# Nanobody design against a DUF952 protein

The target is a DUF952 domain-containing protein from Microbacteriaceae, possibly a single domain of it: MDEIVCHIAIADDWGMSRKFGEYEVATRGVPWEPGEYIRACDPADVADVVATVYADVRLPLLRIDCSVAGLARHGVEVTRVDGRPRIHGPIPMNPDAVVGERPLTA

The starting nanobody, numbered sequentially along its chain, is: QVQLVESGGGLVRTGGSLRLSCAASGSTFRFYYFKWYRQAPGLQREWIATILRRNRTEYASSVEGRFTGSRENEETVYLYLNNLEPEDTAVYYCEVGLFGTGGTYWGQGTQVTVSS

The predicted pose of the binder on its target:
Amino acid sequence: MDEIVCHIAIADDWGMSRKFGEYEVATRGVPWEPGEYIRACDPADVADVVATVYADVRLPLLRIDCSVAGLARHGVEVTRVDGRPRIHGPIPMNPDAVVGERPLTA
Amino acid sequence: QVQLVESGGGLVRTGGSLRLSCAASGSTFRFYYFKWYRQAPGLQREWIATILRRNRTEYASSVEGRFTGSRENEETVYLYLNNLEPEDTAVYYCEVGLFGTGGTYWGQGTQVTVSS
Repeated sequence: MDEIVCHIAIADDWGMSRKFGEYEVATRGVPWEPGEYIRACDPADVADVVATVYADVRLPLLRIDCSVAGLARHGVEVTRVDGRPRIHGPIPMNPDAVVGERPLTA
Repeated sequence: QVQLVESGGGLVRTGGSLRLSCAASGSTFRFYYFKWYRQAPGLQREWIATILRRNRTEYASSVEGRFTGSRENEETVYLYLNNLEPEDTAVYYCEVGLFGTGGTYWGQGTQVTVSS
């Protein structure tokens, strides 16, 4: 039962965060704050989210795949509101939680 | 335009302490991390500390245990320099990295001089 949720990251934010052990950007370079969530989507919705939410972003983007169970083992809950997943906490830079990182192209 | 100002340097005797400050302003993007570097005359710039949000810190082995970084708020960090030695004499620089843009910025540096 390896449910996966996806986050669209600005590549530079992700790259900096790997050096620091966790990633704390909510969406499009806006910092995550305690009590807030990091935007996520299901794998099937990635293309639509890129085309809509990130349509005006000209910086390189990555698709980040997170294990829901892996996030939970690191104390990061995933909830759903109107069918859309929300990651409640910084994403740990651990292969238990982060199971895929790949470039996105327009 | 990001403005980044270091302060708190000065002349101190061996065994003394100083507190350096680094203040960033002028960005519509939030400040992600701060790093401290130093450069002694004739040497390459050396990383010495990284200060992240929620006071997560990392140190170079050369200063660990003597230097302590802290974050007062999103825009200001300190570096406490303790048990200073003449070898710590350098210009100390702060770097700030921004969310969202990949942008990094540097201050002008603050001189620390440790006398015997």

Every structure and outcome here is computed, and none has been measured.

## Y to F at position 32, L to D at 52, G to L at 100

Problem: What follows from one change in each binding loop, or CDR?

Solution: The predicted effect is strongly negative, and the mutant cannot be placed reliably. In the starting design, Y32 hydrogen-bonds to target S17, L52 rests on target F20, and the G100 backbone bonds to target D13. Aspartate beside an aromatic ring, or leucine replacing a flexible glycine, could be responsible.

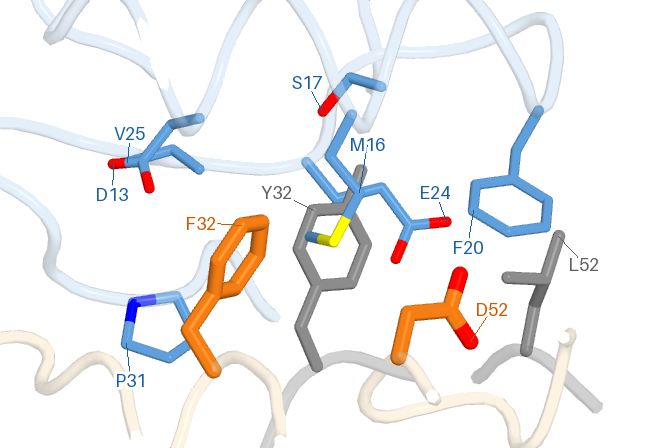
Y to F at 32 and L to D at 52 near target S17 and F20, with old side chains gray, new ones orange and target residues blue. The close-ups each come from a single predicted structure, whose polar contacts are dashed; a bond that most other predictions lack is treated as absent in the text.

## Y to R at position 33, R to I at 53, E to Y at 58

Problem: Can CDR1 gain an arginine while CDR2 loses one?

Solution: This mutant is far inferior by the score, with no dependable pose. The changes remove Y33, which lies against target M16 and F20, and R53, which forms salt bridges with target E24 and E33. Either loss seems costlier than replacing E58, which has no steady contact.

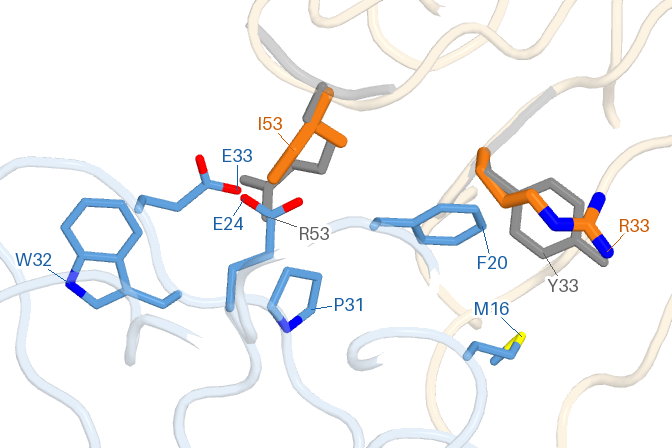
Y to R at 33 and R to I at 53, overlaid on the earlier pose, near target F20, E24 and E33.

## K to F at position 35

Problem: How does an aromatic ring at the end of CDR1 fare?

Solution: The mutant is predicted to bind more tightly and becomes the working design. Both side chains touch target F20, but phenylalanine probably suits that ring better and avoids burying a charge. The gain comes despite binder Y32 losing contact with target E24.

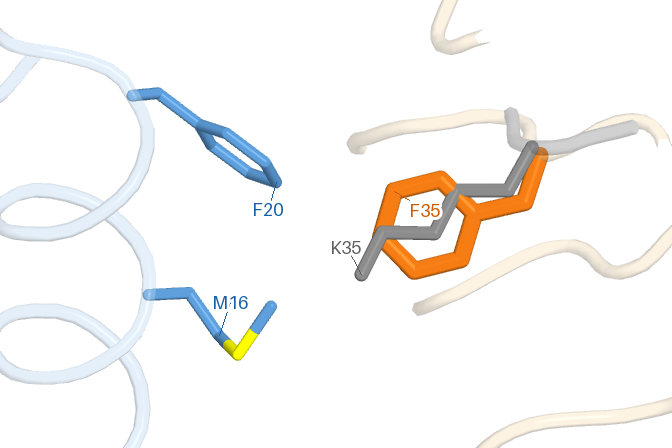
K to F at 35, beside target M16 and F20.

## G to E at position 102

Problem: What does an acidic side chain do in CDR3?

Solution: The predicted effect is neutral, so G102 stays. Glycine only grazes target D12, whereas glutamate lies against D12 and L59. Repulsion between the acids may cancel the added contact.

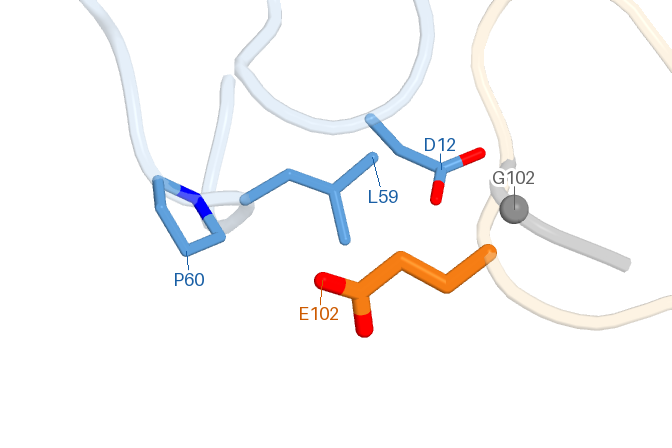
G to E at 102, near target D12 and L59.

## Y to F at position 32, F to M at 99, G to D at 102

Problem: What happens when CDR1 loses a hydroxyl and CDR3 trades a ring and adds an acid?

Solution: The combination is computed to be highly unfavorable, and its placement is uncertain. Binder F99 covers target E24, V25 and P31, a loop surface that flexible methionine may fit less well. Aspartate also brings like charge toward target D12, so the cause is unresolved.

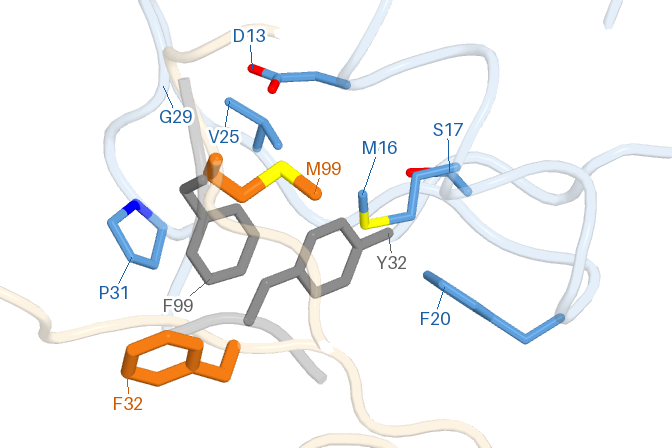
F to M at 99 and Y to F at 32, near target S17, V25 and P31.

## Y to S at position 32, T to V at 50, R to S at 53

Problem: Can two long side chains shrink while CDR2 also gains a valine?

Solution: Predicted binding is much weaker, and no convincing complex emerges. Serine is too short to replace Y32 against target F20, or R53 against target E24, E33 and the W32 backbone. Binder T50 only brushes F20, making it a less likely culprit.

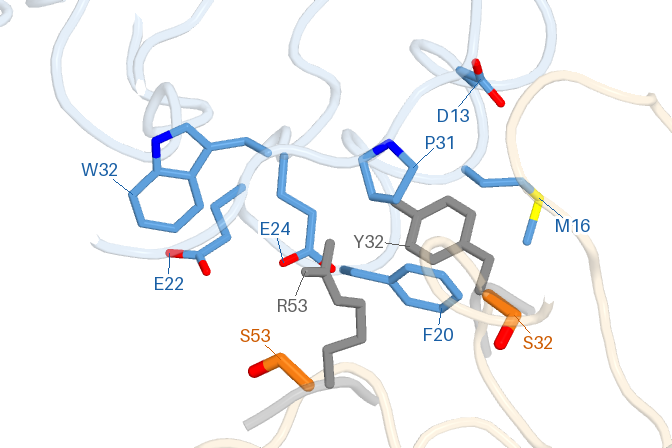
R to S at 53 and Y to S at 32, overlaid on the earlier pose, near target F20, E24 and W32.

## Y to F at position 32, G to S at 102

Problem: What if a hydroxyl leaves CDR1 and another appears in CDR3?

Solution: The predicted effect is positive, and both changes enter the working design. F32 gives up the hydrogen bond to target S17 but touches M16 as well as F20, and binder F35 now reaches M16 too. S102, like glycine, merely skims target D12. Better hydrophobic packing is a plausible explanation, though neither change is tested alone.

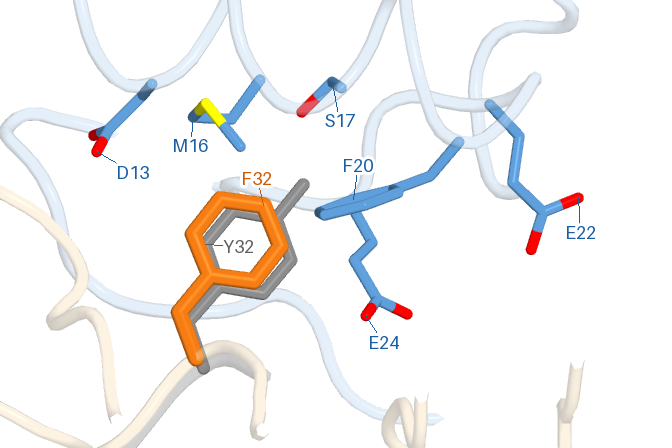
Y to F at 32, near target M16, S17 and F20.

## R to M at position 30

Problem: Can an uncharged side chain stand in for this CDR1 arginine?

Solution: The mutant is inferior by the score, so R30 stays. Methionine keeps the contact with target P31 but cannot form the salt bridge to E33, which likely explains the drop in this setting.

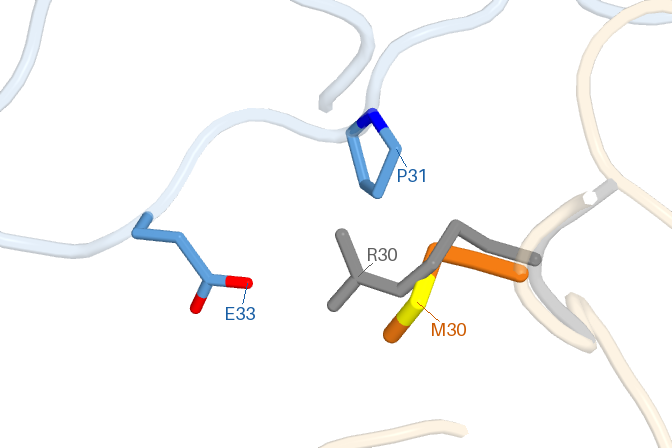
R to M at 30, beside target P31 and E33.

## R to N at position 56, G to S at 100, S to T at 102

Problem: How do small polar replacements in CDR2 and CDR3 fare?

Solution: The predicted effect is severely negative, leaving the pose undetermined. Binder R56 pairs with target E22 and bonds to the F20 backbone, and asparagine lacks its reach and charge. Serine might also disturb the G100 backbone bond to target D13. Position 102 has little contact to lose.

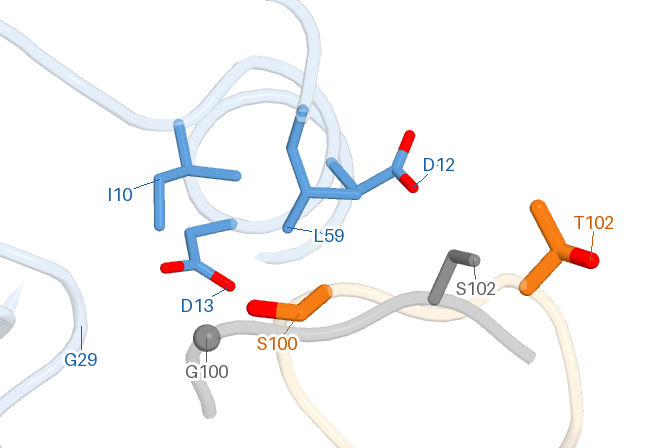
G to S at 100 and S to T at 102, near target D12 and D13.

## F to Q at position 35, R to Y at 56, G to S at 100

Problem: What comes of changing all three loops this way?

Solution: The mutant is predicted to bind far more weakly and has no trustworthy placement. Glutamine puts a polar group where F35 meets target M16 and F20, and tyrosine cannot form the salt bridge to E22. Every mutant so far that replaces G100 fares badly, but always alongside other suspects.

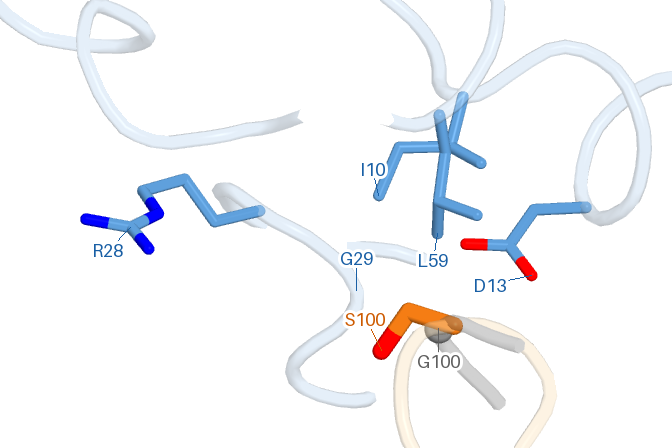
G to S at 100, near target D13 and G29.

## T to S at position 101, S to E at 102

Problem: What do these neighboring CDR3 changes accomplish?

Solution: The score is about level, and neither is kept. Serine, like threonine, only brushes target D12, D13 and L59. Glutamate again adds contact with D12 and L59 without evident benefit.

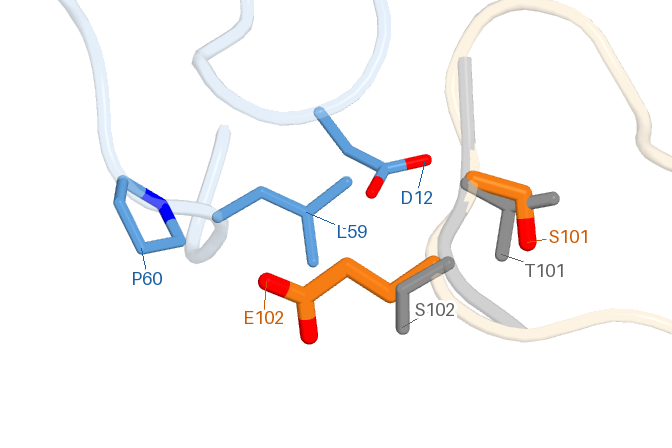
S to E at 102 and T to S at 101, near target D12 and L59.

## T to S at position 101

Problem: What does this CDR3 change do alone?

Solution: Predicted binding is essentially unchanged, and T101 stays. The faint contacts with target D12, D13 and L59 persist, suggesting that threonine's methyl group contributes little.

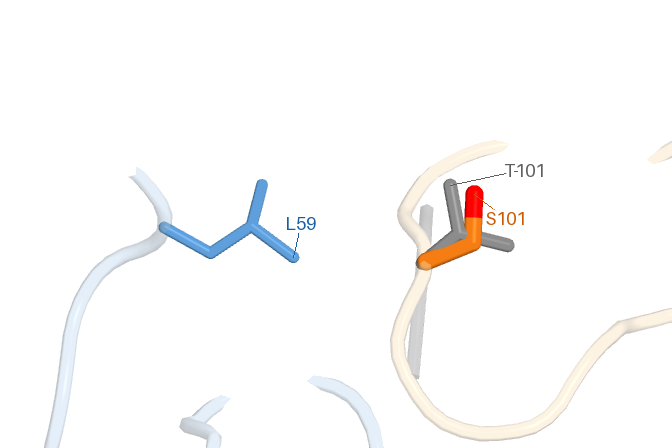
T to S at 101, beside target L59.

## F to Q at position 99, S to N at 102

Problem: Does CDR3 accept two amide side chains?

Solution: The pair is computed to be very unfavorable, with no reliable binding arrangement. In the working design, F99 sits on target V25, G29 and P31, a nonpolar patch that probably suits glutamine poorly. S102 hardly engages the target, so suspicion falls mainly on losing the ring.

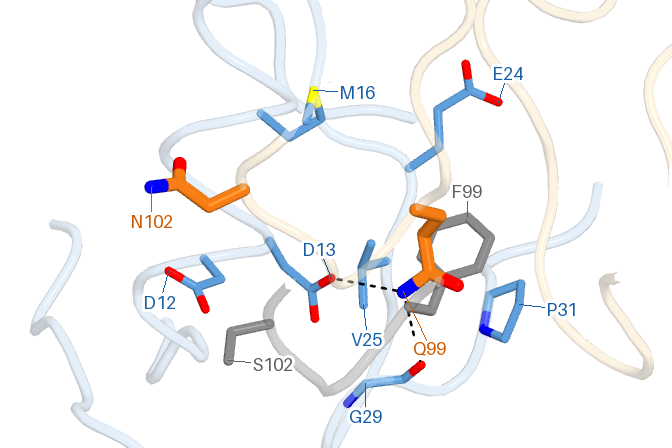
F to Q at 99 and S to N at 102, near target D12, V25 and P31.

## G to K at position 97, L to I at 98, S to E at 102

Problem: What happens when CDR3 gains opposite charges and an isoleucine?

Solution: The mutant is superior by the score, and all three changes join the working design. Where glycine has no steady contact, K97 forms salt bridges with target D12 and D13 and lies against M16. I98, like leucine, just grazes D13, while E102 presses on D12 despite their like charge. Lysine is the likeliest source of the gain, though it is not isolated.

Contacts shift elsewhere too. Binder F31 settles onto target E24, V25 and P31, while binder F32 leaves M16 and F20 and binder R30 loses its bridge to E33.

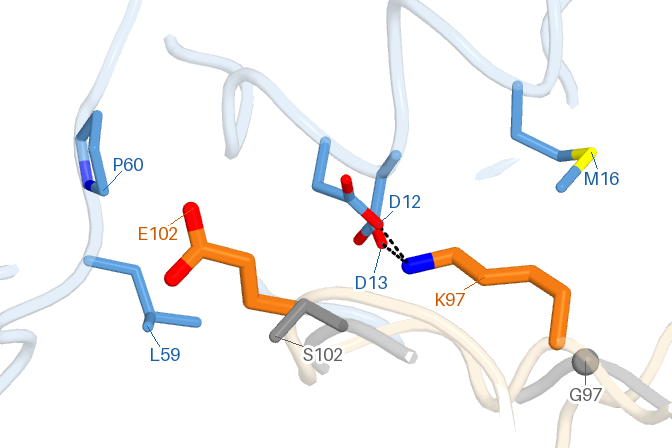
G to K at 97 and S to E at 102, near target D12, D13 and M16.

## L to R at position 52, E to S at 102

Problem: What follows from adding a base to CDR2 and removing an acid from CDR3?

Solution: The predicted effect is roughly neutral, so the working design stands. R52 still touches target F20 and adds a salt bridge to E22, while serine removes the like charge near D12. However, binder R53 loses its bonds to target E24 and W32, and binder Y33 leaves M16. Gains and losses may cancel.

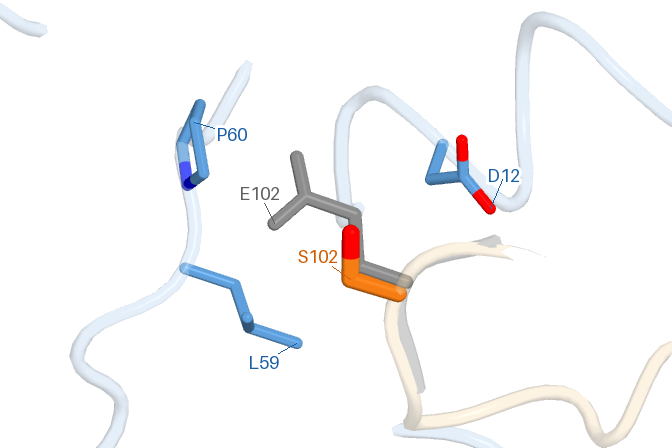
E to S at 102, near target D12 and L59.

## T to M at position 50, E to Y at 102

Problem: Is there room for bulkier residues in CDR2 and CDR3?

Solution: The mutant is predicted to bind much more weakly. M50 touches target F20 and Y102 touches D12, as their predecessors do, while binder F31 loses V25 and binder E58 loses F20. Crowding is possible, but these contacts do not explain so large a drop.

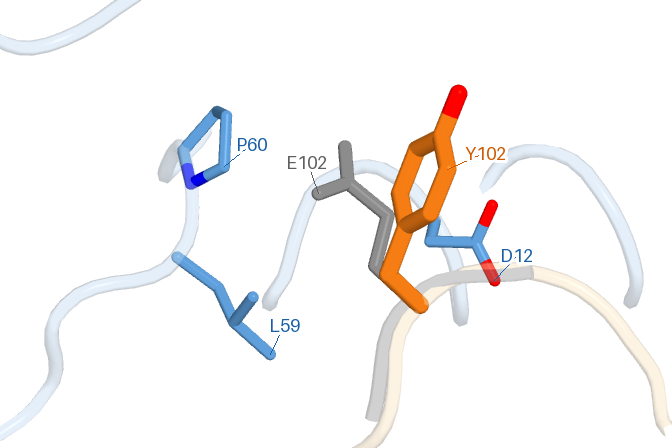
E to Y at 102, near target D12 and L59.

## R to H at position 56, E to R at 58, G to N at 103

Problem: Can the CDR2 arginine move two places while CDR3 loses a glycine?

Solution: The predicted effect is strongly negative. R58 takes over the hydrogen bond to the target F20 backbone, but H56 scarcely reaches E22, so that salt bridge disappears. N103 loses glycine's backbone bond to target D12, and binder F31 slips off E24 and V25. Any of these losses may contribute.

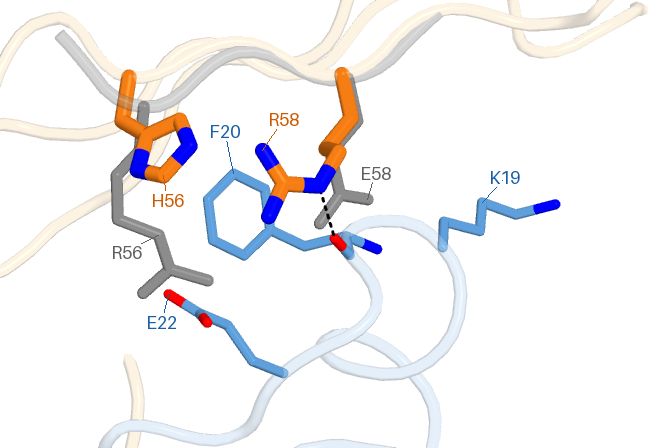
E to R at 58 and R to H at 56, with the old binder overlaid on the new pose, near target F20 and E22.

## The final design

The best design carries Y to F at position 32, K to F at 35, G to K at 97, L to I at 98 and G to E at 102. It is far superior to the start by the score, and its interface is predicted with confidence.

Its sequence is: QVQLVESGGGLVRTGGSLRLSCAASGSTFRFFYFFWYRQAPGLQREWIATILRRNRTEYASSVEGRFTGSRENEETVYLYLNNLEPEDTAVYYCEVKIFGTEGTYWGQGTQVTVSS

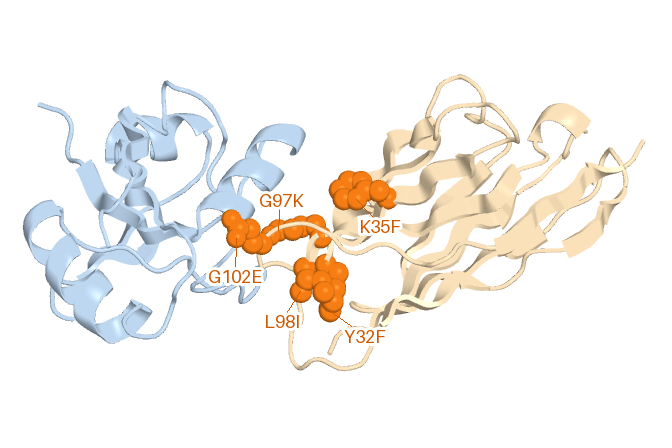
The final complex, with the target pale blue, the binder pale orange and side chains that differ from the start as orange spheres.

## What this target wants

The predictions favor hydrophobic cover for the target's helical M16 and F20. Binder Y33 and F35 meet both, with T50, L52 and E58 also against F20. Position 35 gives the clearest lesson, preferring phenylalanine to lysine. Binder F31 and F99 add aromatic contact around target V25.

Around this core, the models favor long, positive side chains facing the target's acids: K97 for D12 and D13, R53 for E24 and E33, R54 for E33, and R56 for E22. Glycines at binder positions 100 and 103 offer backbone bonds to target D13 and D12. Position 101 tolerates serine or threonine, and 102 tolerates glycine, serine or glutamate.

The predictions discourage replacing R53, R56, Y33, F99, G100 or G103, and putting polar residues at position 35 or bulk at 50 and 102. These warnings rest largely on combined changes, so the share of each remains uncertain.